Mutating a minibinder against an Mrr-like domain

A phenylalanine offers its aromatic ring from a helix of the target, the restriction system protein Mrr-like N-terminal domain-containing protein from Streptosporangiales. Polar and basic side chains make up much of the surrounding site.

Target sequence: MSFAEHIAPIFRAAMEILRDEERPLKPAEVRDAVEARVTIAPEHEAPNAHGQIRWHSQLGFRTGEAASIGWMTKRNGWAITETGIQALEDFPGDELYRALGREYVDGV

Starting minibinder, 83 residues: MKEVLEKILSLVKEYYNEEKAKGKKVTYEVVESLEKRIEKIEVEAGLTSEIKDIWNEIDRIADDAPDGMAFLEQVIKYLESKL

Here is the predicted structure of the unmutated complex.
């Protein structure tokens, strides 16, 4: 199973967590909540040679992409926008992650 | 260690300048390409606990960056501060 297939539900869970909160969350708070809700394969939890946990780093980048297209903001923590909430409704399941990639590339 | 960081910084600047000249958003494929090349430098030099600490800060930068260009800019600034 590719790493991209693992990150799709992680990214969706992160956005759903932010939708359910009325306030920005610290990145660590979001990661903790995702870990409680999503099964993450051991190879994605093991630190790489740099000491980085792959899904942590990947989520950091994907939330940056989301911020770039207006689904999130990263001022004083991670927060979802009205556009991000609409994306959760428009793109079910793993389609959210595919839409993120498409919108980020097309919006350049 | 300093030599390793200088090589990494030079490479990140190369990627930053190329992507800035294109005027397009930094994609994950670009970041993956950069990471692959950095890994090669680190393997040749050997990994240290100091390199691990630097990568922890780079992860924090990724958490806060609002896009890929901002990420590269902040990584460059951080690496320069270590040199």

Every structure below, and every gain, loss or tie in binding, was computed rather than measured.

At the start, binder Y28, V31 and F71 lay against that phenylalanine, F61. The binder's third helix reached from target H50 and Q52 to K74 and W78, while a binder loop met target Y104. Each mutant was made from the best design so far, the incumbent, and compared with it. Mutations carried forward only when a mutant replaced the incumbent.

In the presence of P66Y, predicted binding was diminished. The loop proline had only grazed target G64, A67, S68 and K74, yet the tyrosine mutant could not be placed reliably. Proline's compactness or rigidity may have suited this loop.

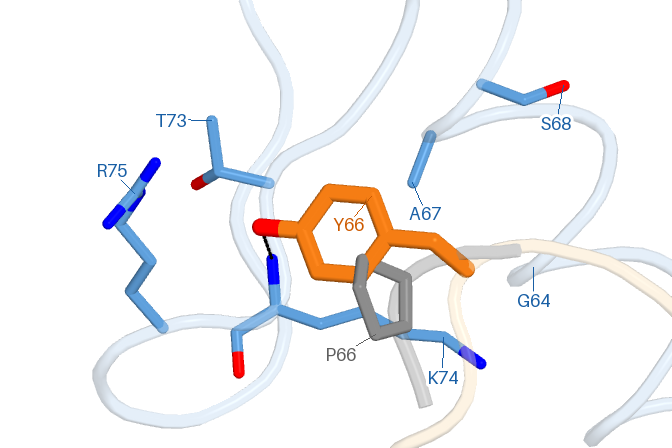
P66Y near target G64, A67, S68 and K74, with the old side chain gray, the new one orange and target residues blue. Here and below, any dashes link polar atoms that lie close in one sampled model; a bond that most other predictions lack is treated as absent in the text.

The V31S, D64V and F71R variant showed reduced predicted binding and no dependable pose. Binder V31 and F71 had both rested on target F61, whereas D64 had merely brushed target K74. Polar replacements probably made poor partners for the F61 ring, although no mutation was tested alone.

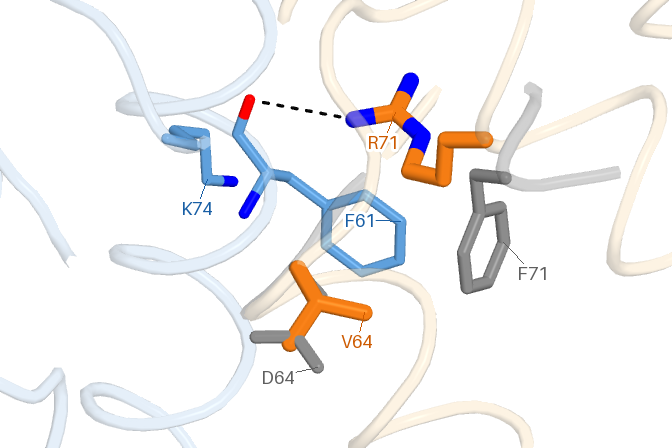
F71R and D64V with target F61 and K74.

The mutant combining L47F, W55Y and D63W was predicted to bind far more weakly, with its placement uncertain. Binder L47 had made no lasting contact, but W55 had leaned on target H50 and Q52. Binder D63 had fitted against target P27 and W78, formed a salt bridge with R31 and made backbone hydrogen bonds with K74 and W78. Tryptophan may have been too bulky there.

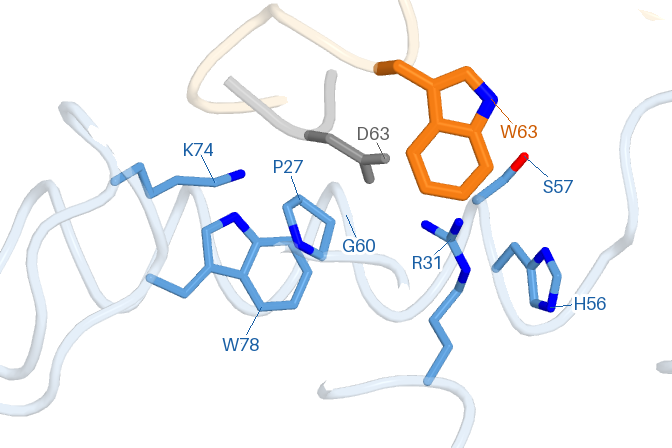
D63W among target P27, R31, K74 and W78.

When A62K and D63N were introduced, predicted binding improved greatly, and this mutant became the incumbent. Binder K62 kept alanine's backbone hydrogen bond to target K74, while its longer side chain reached target S57 and G60 and hydrogen-bonded to the serine. Binder N63, similar in shape to aspartate, gave up the R31 salt bridge but kept the other contacts. Elsewhere, binder K25 and G68 gained hydrogen bonds to target Y104, and P66 to target S68, while F71 left target F61. The salt bridge was evidently dispensable here, but neither mutation could be credited alone.

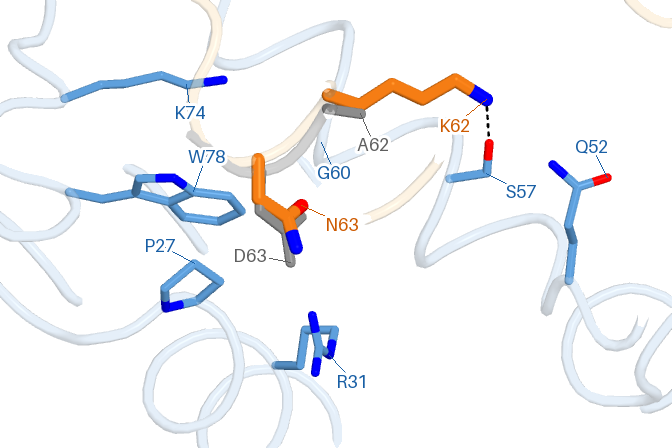
A62K and D63N with target P27, R31, S57, G60, K74 and W78.

With E39R present, modelled binding fell sharply and no clear pose emerged. The glutamate, on the binder's second helix, had lain against target H50. A longer, positive side chain may have fitted poorly beside that histidine.

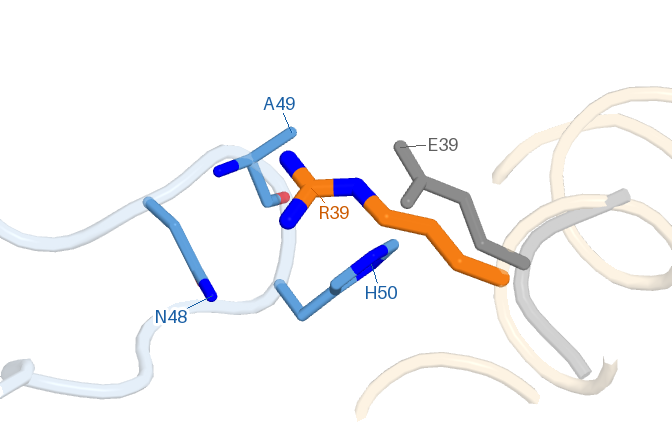
E39R, laid onto the earlier design's pose, near target N48, A49 and H50.

The Y28M and E42L variant showed much weaker predicted binding, without a reliable placement. Binder Y28 had spread across target Q58, F61 and R62, and E42 had hydrogen-bonded to target H50. Methionine lacks a flat ring and leucine lacks a polar tip, so either change could have hurt.

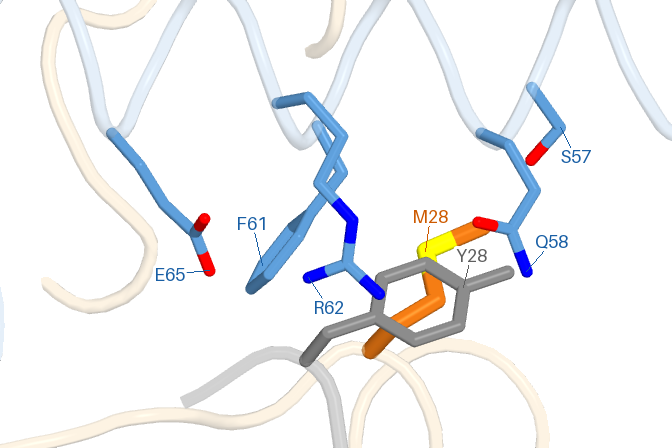
Y28M beside target Q58, F61 and R62.

Mutant D59E had enhanced predicted binding and became the incumbent. The aspartate had hydrogen-bonded to target Q52 and S57 and nestled against Q52. Glutamate kept all of this and also settled against S57. Its extra methylene probably improved the fit while preserving the charge.

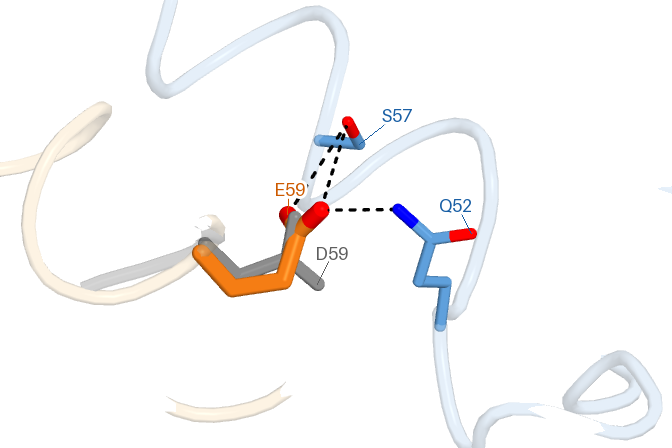
D59E with target Q52 and S57.

When Y28T, E42L and N63L entered the incumbent, predicted binding declined steeply and the pose became uncertain. The mutations removed the ring resting on target F61, the acid bonded to target H50 and the amide beside target P27 and W78. Their effects could not be separated.

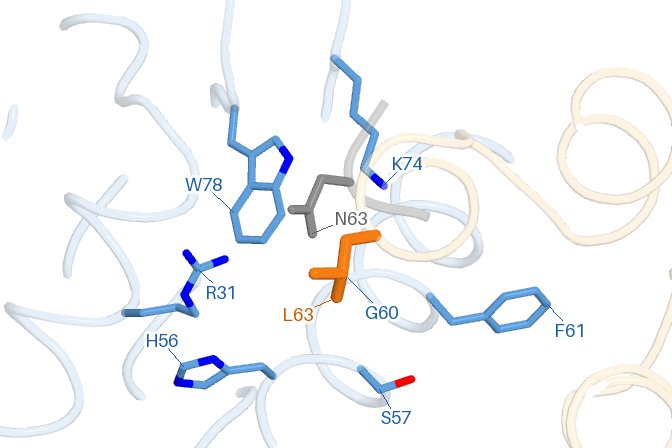
N63L, overlaid on the earlier design's pose, near target R31, K74 and W78.

In the presence of E32I, E42D and K62E, computed binding was greatly diminished, with no convincing pose. Binder E32 had formed a salt bridge with target R54, while E42 and K62 had hydrogen-bonded to target H50 and S57, respectively. Removing a charge, shortening an acid or reversing a charge could each have contributed.

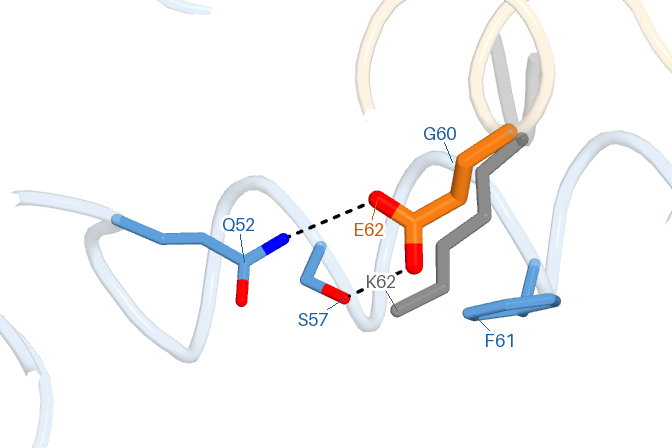
K62E near target Q52, S57, G60 and F61.

The D67T variant showed greatly reduced predicted binding. The loop aspartate had only skimmed target G64, S68 and Y104, whereas threonine pressed against S68. Farther away, binder W55 lost contact with target Q52, and binder N56 gained a hydrogen bond to it. Threonine's branching may have strained the loop, but the contacts did not explain so large a loss.

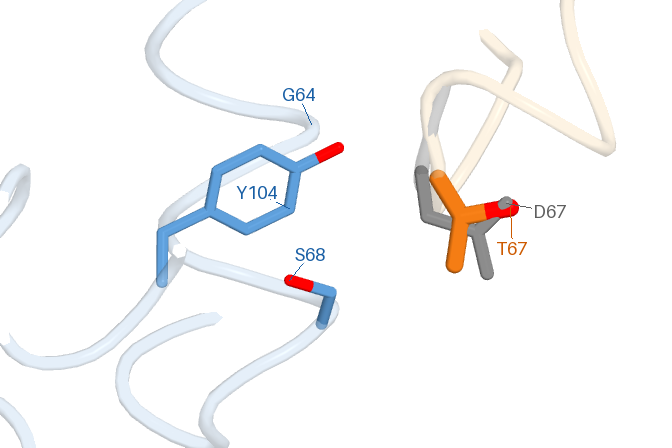
D67T with target G64, S68 and Y104.

The K25M, Y28G and E59H mutant was expected to bind far less well and had no settled pose. Binder K25 had hydrogen-bonded to target S68 and lain along Y104. Methionine could not supply that side-chain bond, glycine left nothing to cover target F61, and histidine replaced the acid facing target Q52 and S57. Any of these could have mattered.

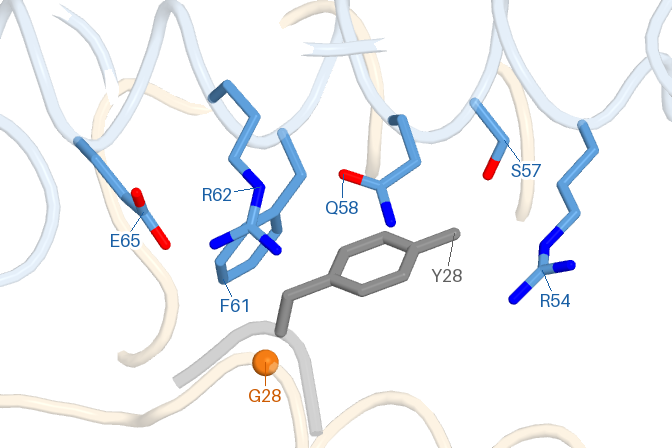
Y28G, laid onto the earlier design's pose, near target Q58, F61 and R62.

When E32F and E39S were introduced, modelled binding dropped steeply. Binder F32 lost the salt bridge to target R54 and found no stable partner. Binder S39 scarcely reached target H50, which glutamate had both touched and hydrogen-bonded. Binder K62 gained contact with target F61, but E59 no longer lay against target S57, and G68 lost its bond to target Y104. One or both acids probably helped anchor the second helix.

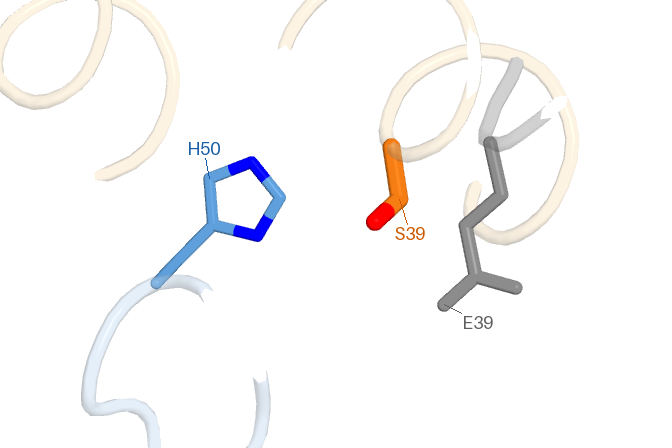
E39S beside target H50.

With Y28H and E59L present, predicted binding was much diminished and the binder could not be positioned with confidence. Histidine offered target F61 a smaller, more polar ring, and leucine could not reproduce glutamate's hydrogen bonds to target Q52 and S57. Both were plausible causes.

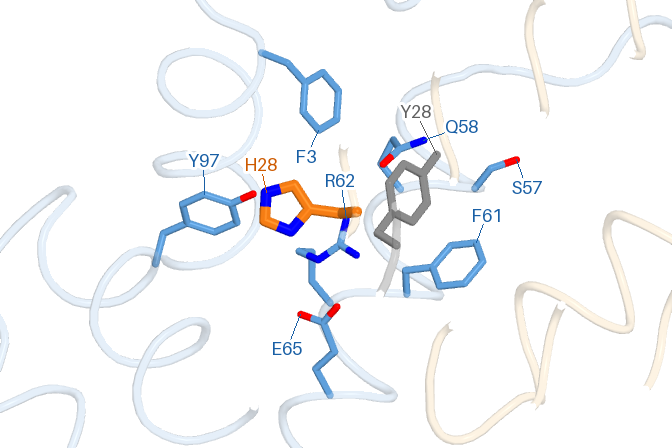
Y28H among target Q58, F61, R62 and E65.

The E39D variant showed essentially unchanged predicted binding, so the incumbent stayed. Aspartate kept the hydrogen bond to target H50 but lost glutamate's close packing, suggesting that the acidic group mattered more than chain length.

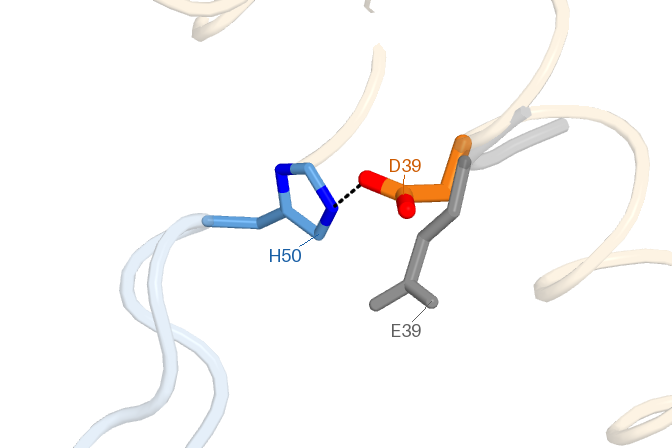
E39D beside target H50.

The mutant carrying E39D, I58L and D67S had enhanced predicted binding and became the incumbent. Here binder D39 both hydrogen-bonded to target H50 and lay against it. Binder L58, like the isoleucine before it, made no persistent target contact, and S67 kept aspartate's light touch on target G64, S68 and Y104. Binder F71 returned to target F61, while E42 lost its bond to target H50. Because E39D alone had been neutral, the gain probably involved I58L, D67S or the combination.

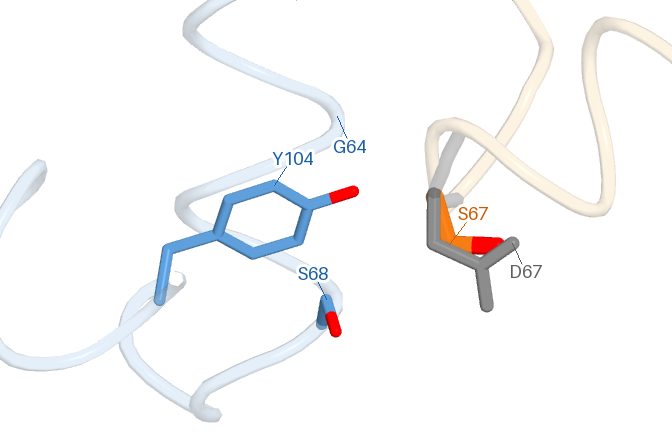
D67S with target G64, S68 and Y104.

When E59K, N63D and A65S were introduced, predicted binding declined greatly. Binder K59 exchanged target Q52 and S57 for H56 and brought its positive charge close to target R31. Binder D63 regained the R31 salt bridge, and S65 kept the backbone bond to target K74. Binder W55 gained a backbone hydrogen bond with target Q52, but E35 lost its bond to that residue and F71 left target F61. Repulsion and lost bonds at position 59 offered a likely, though unisolated, explanation.

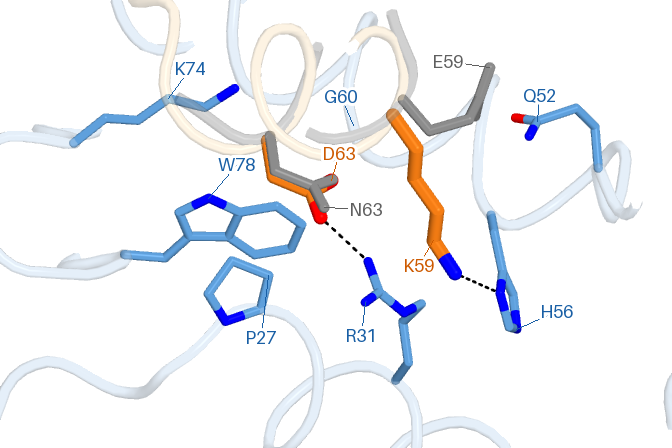
E59K and N63D with target R31, Q52, H56, K74 and W78.

In the presence of E59Q, computed binding was far weaker, and no trustworthy pose remained. Glutamine is about as long as glutamate and can also hydrogen-bond, so this single mutation suggested that the negative charge itself mattered beside target Q52 and S57, perhaps because target R31 lay nearby.

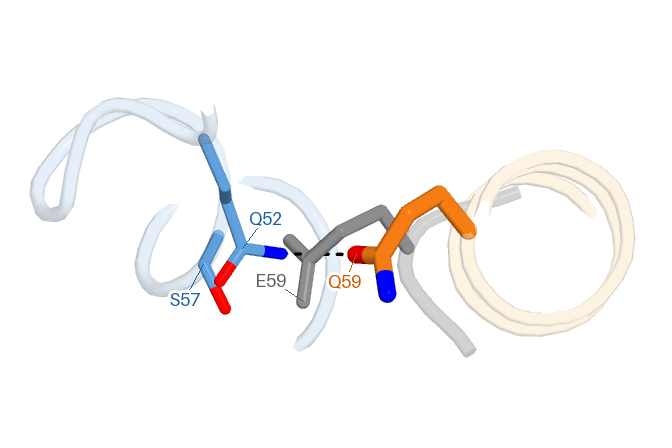
E59Q with target Q52 and S57.

The I51L variant showed about the same predicted binding and was not kept. Neither side chain made lasting contact with the target, consistent with a conservative swap away from the interface.

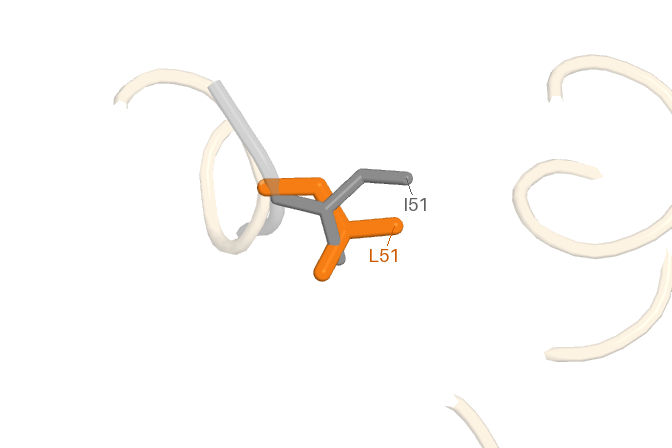
I51L, with no target residue close enough to draw.

The best design overall carried E39D, I58L, D59E, A62K, D63N and D67S. It was predicted to bind far better than the start, through a confidently modelled interface.

Final sequence: MKEVLEKILSLVKEYYNEEKAKGKKVTYEVVESLEKRIDKIEVEAGLTSEIKDIWNELERIKNDAPSGMAFLEQVIKYLESKL

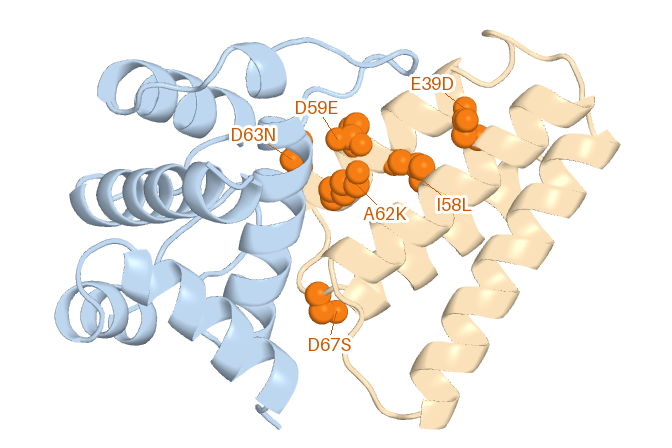
The final complex, with the target pale blue, the binder pale orange and side chains that differ from the start as orange spheres.

For this target, the predictions favored a nonpolar cover over F61, supplied by binder Y28, V31 and F71, with polar partners around it. The clearest preference was at binder position 59, where glutamate facing target Q52 and S57 outperformed both aspartate and glutamine. Target H50 was served by either acid at binder position 39, alongside W55. Binder K62 and N63 were favored as a pair, spanning target S57 to K74 and W78. Hydrogen bonds involving backbone atoms tied binder K25, V26, A65, P66 and G68 to the target around S68, K74 and Y104.

The predictions disfavored arginine at binder position 39, tyrosine at 66 and threonine at 67, although serine at 67 was accommodated. Mutants that replaced Y28, removed the acid at 32 or put a large hydrophobic residue at 63 also fared poorly in the models, but those warnings rested only on combined mutations.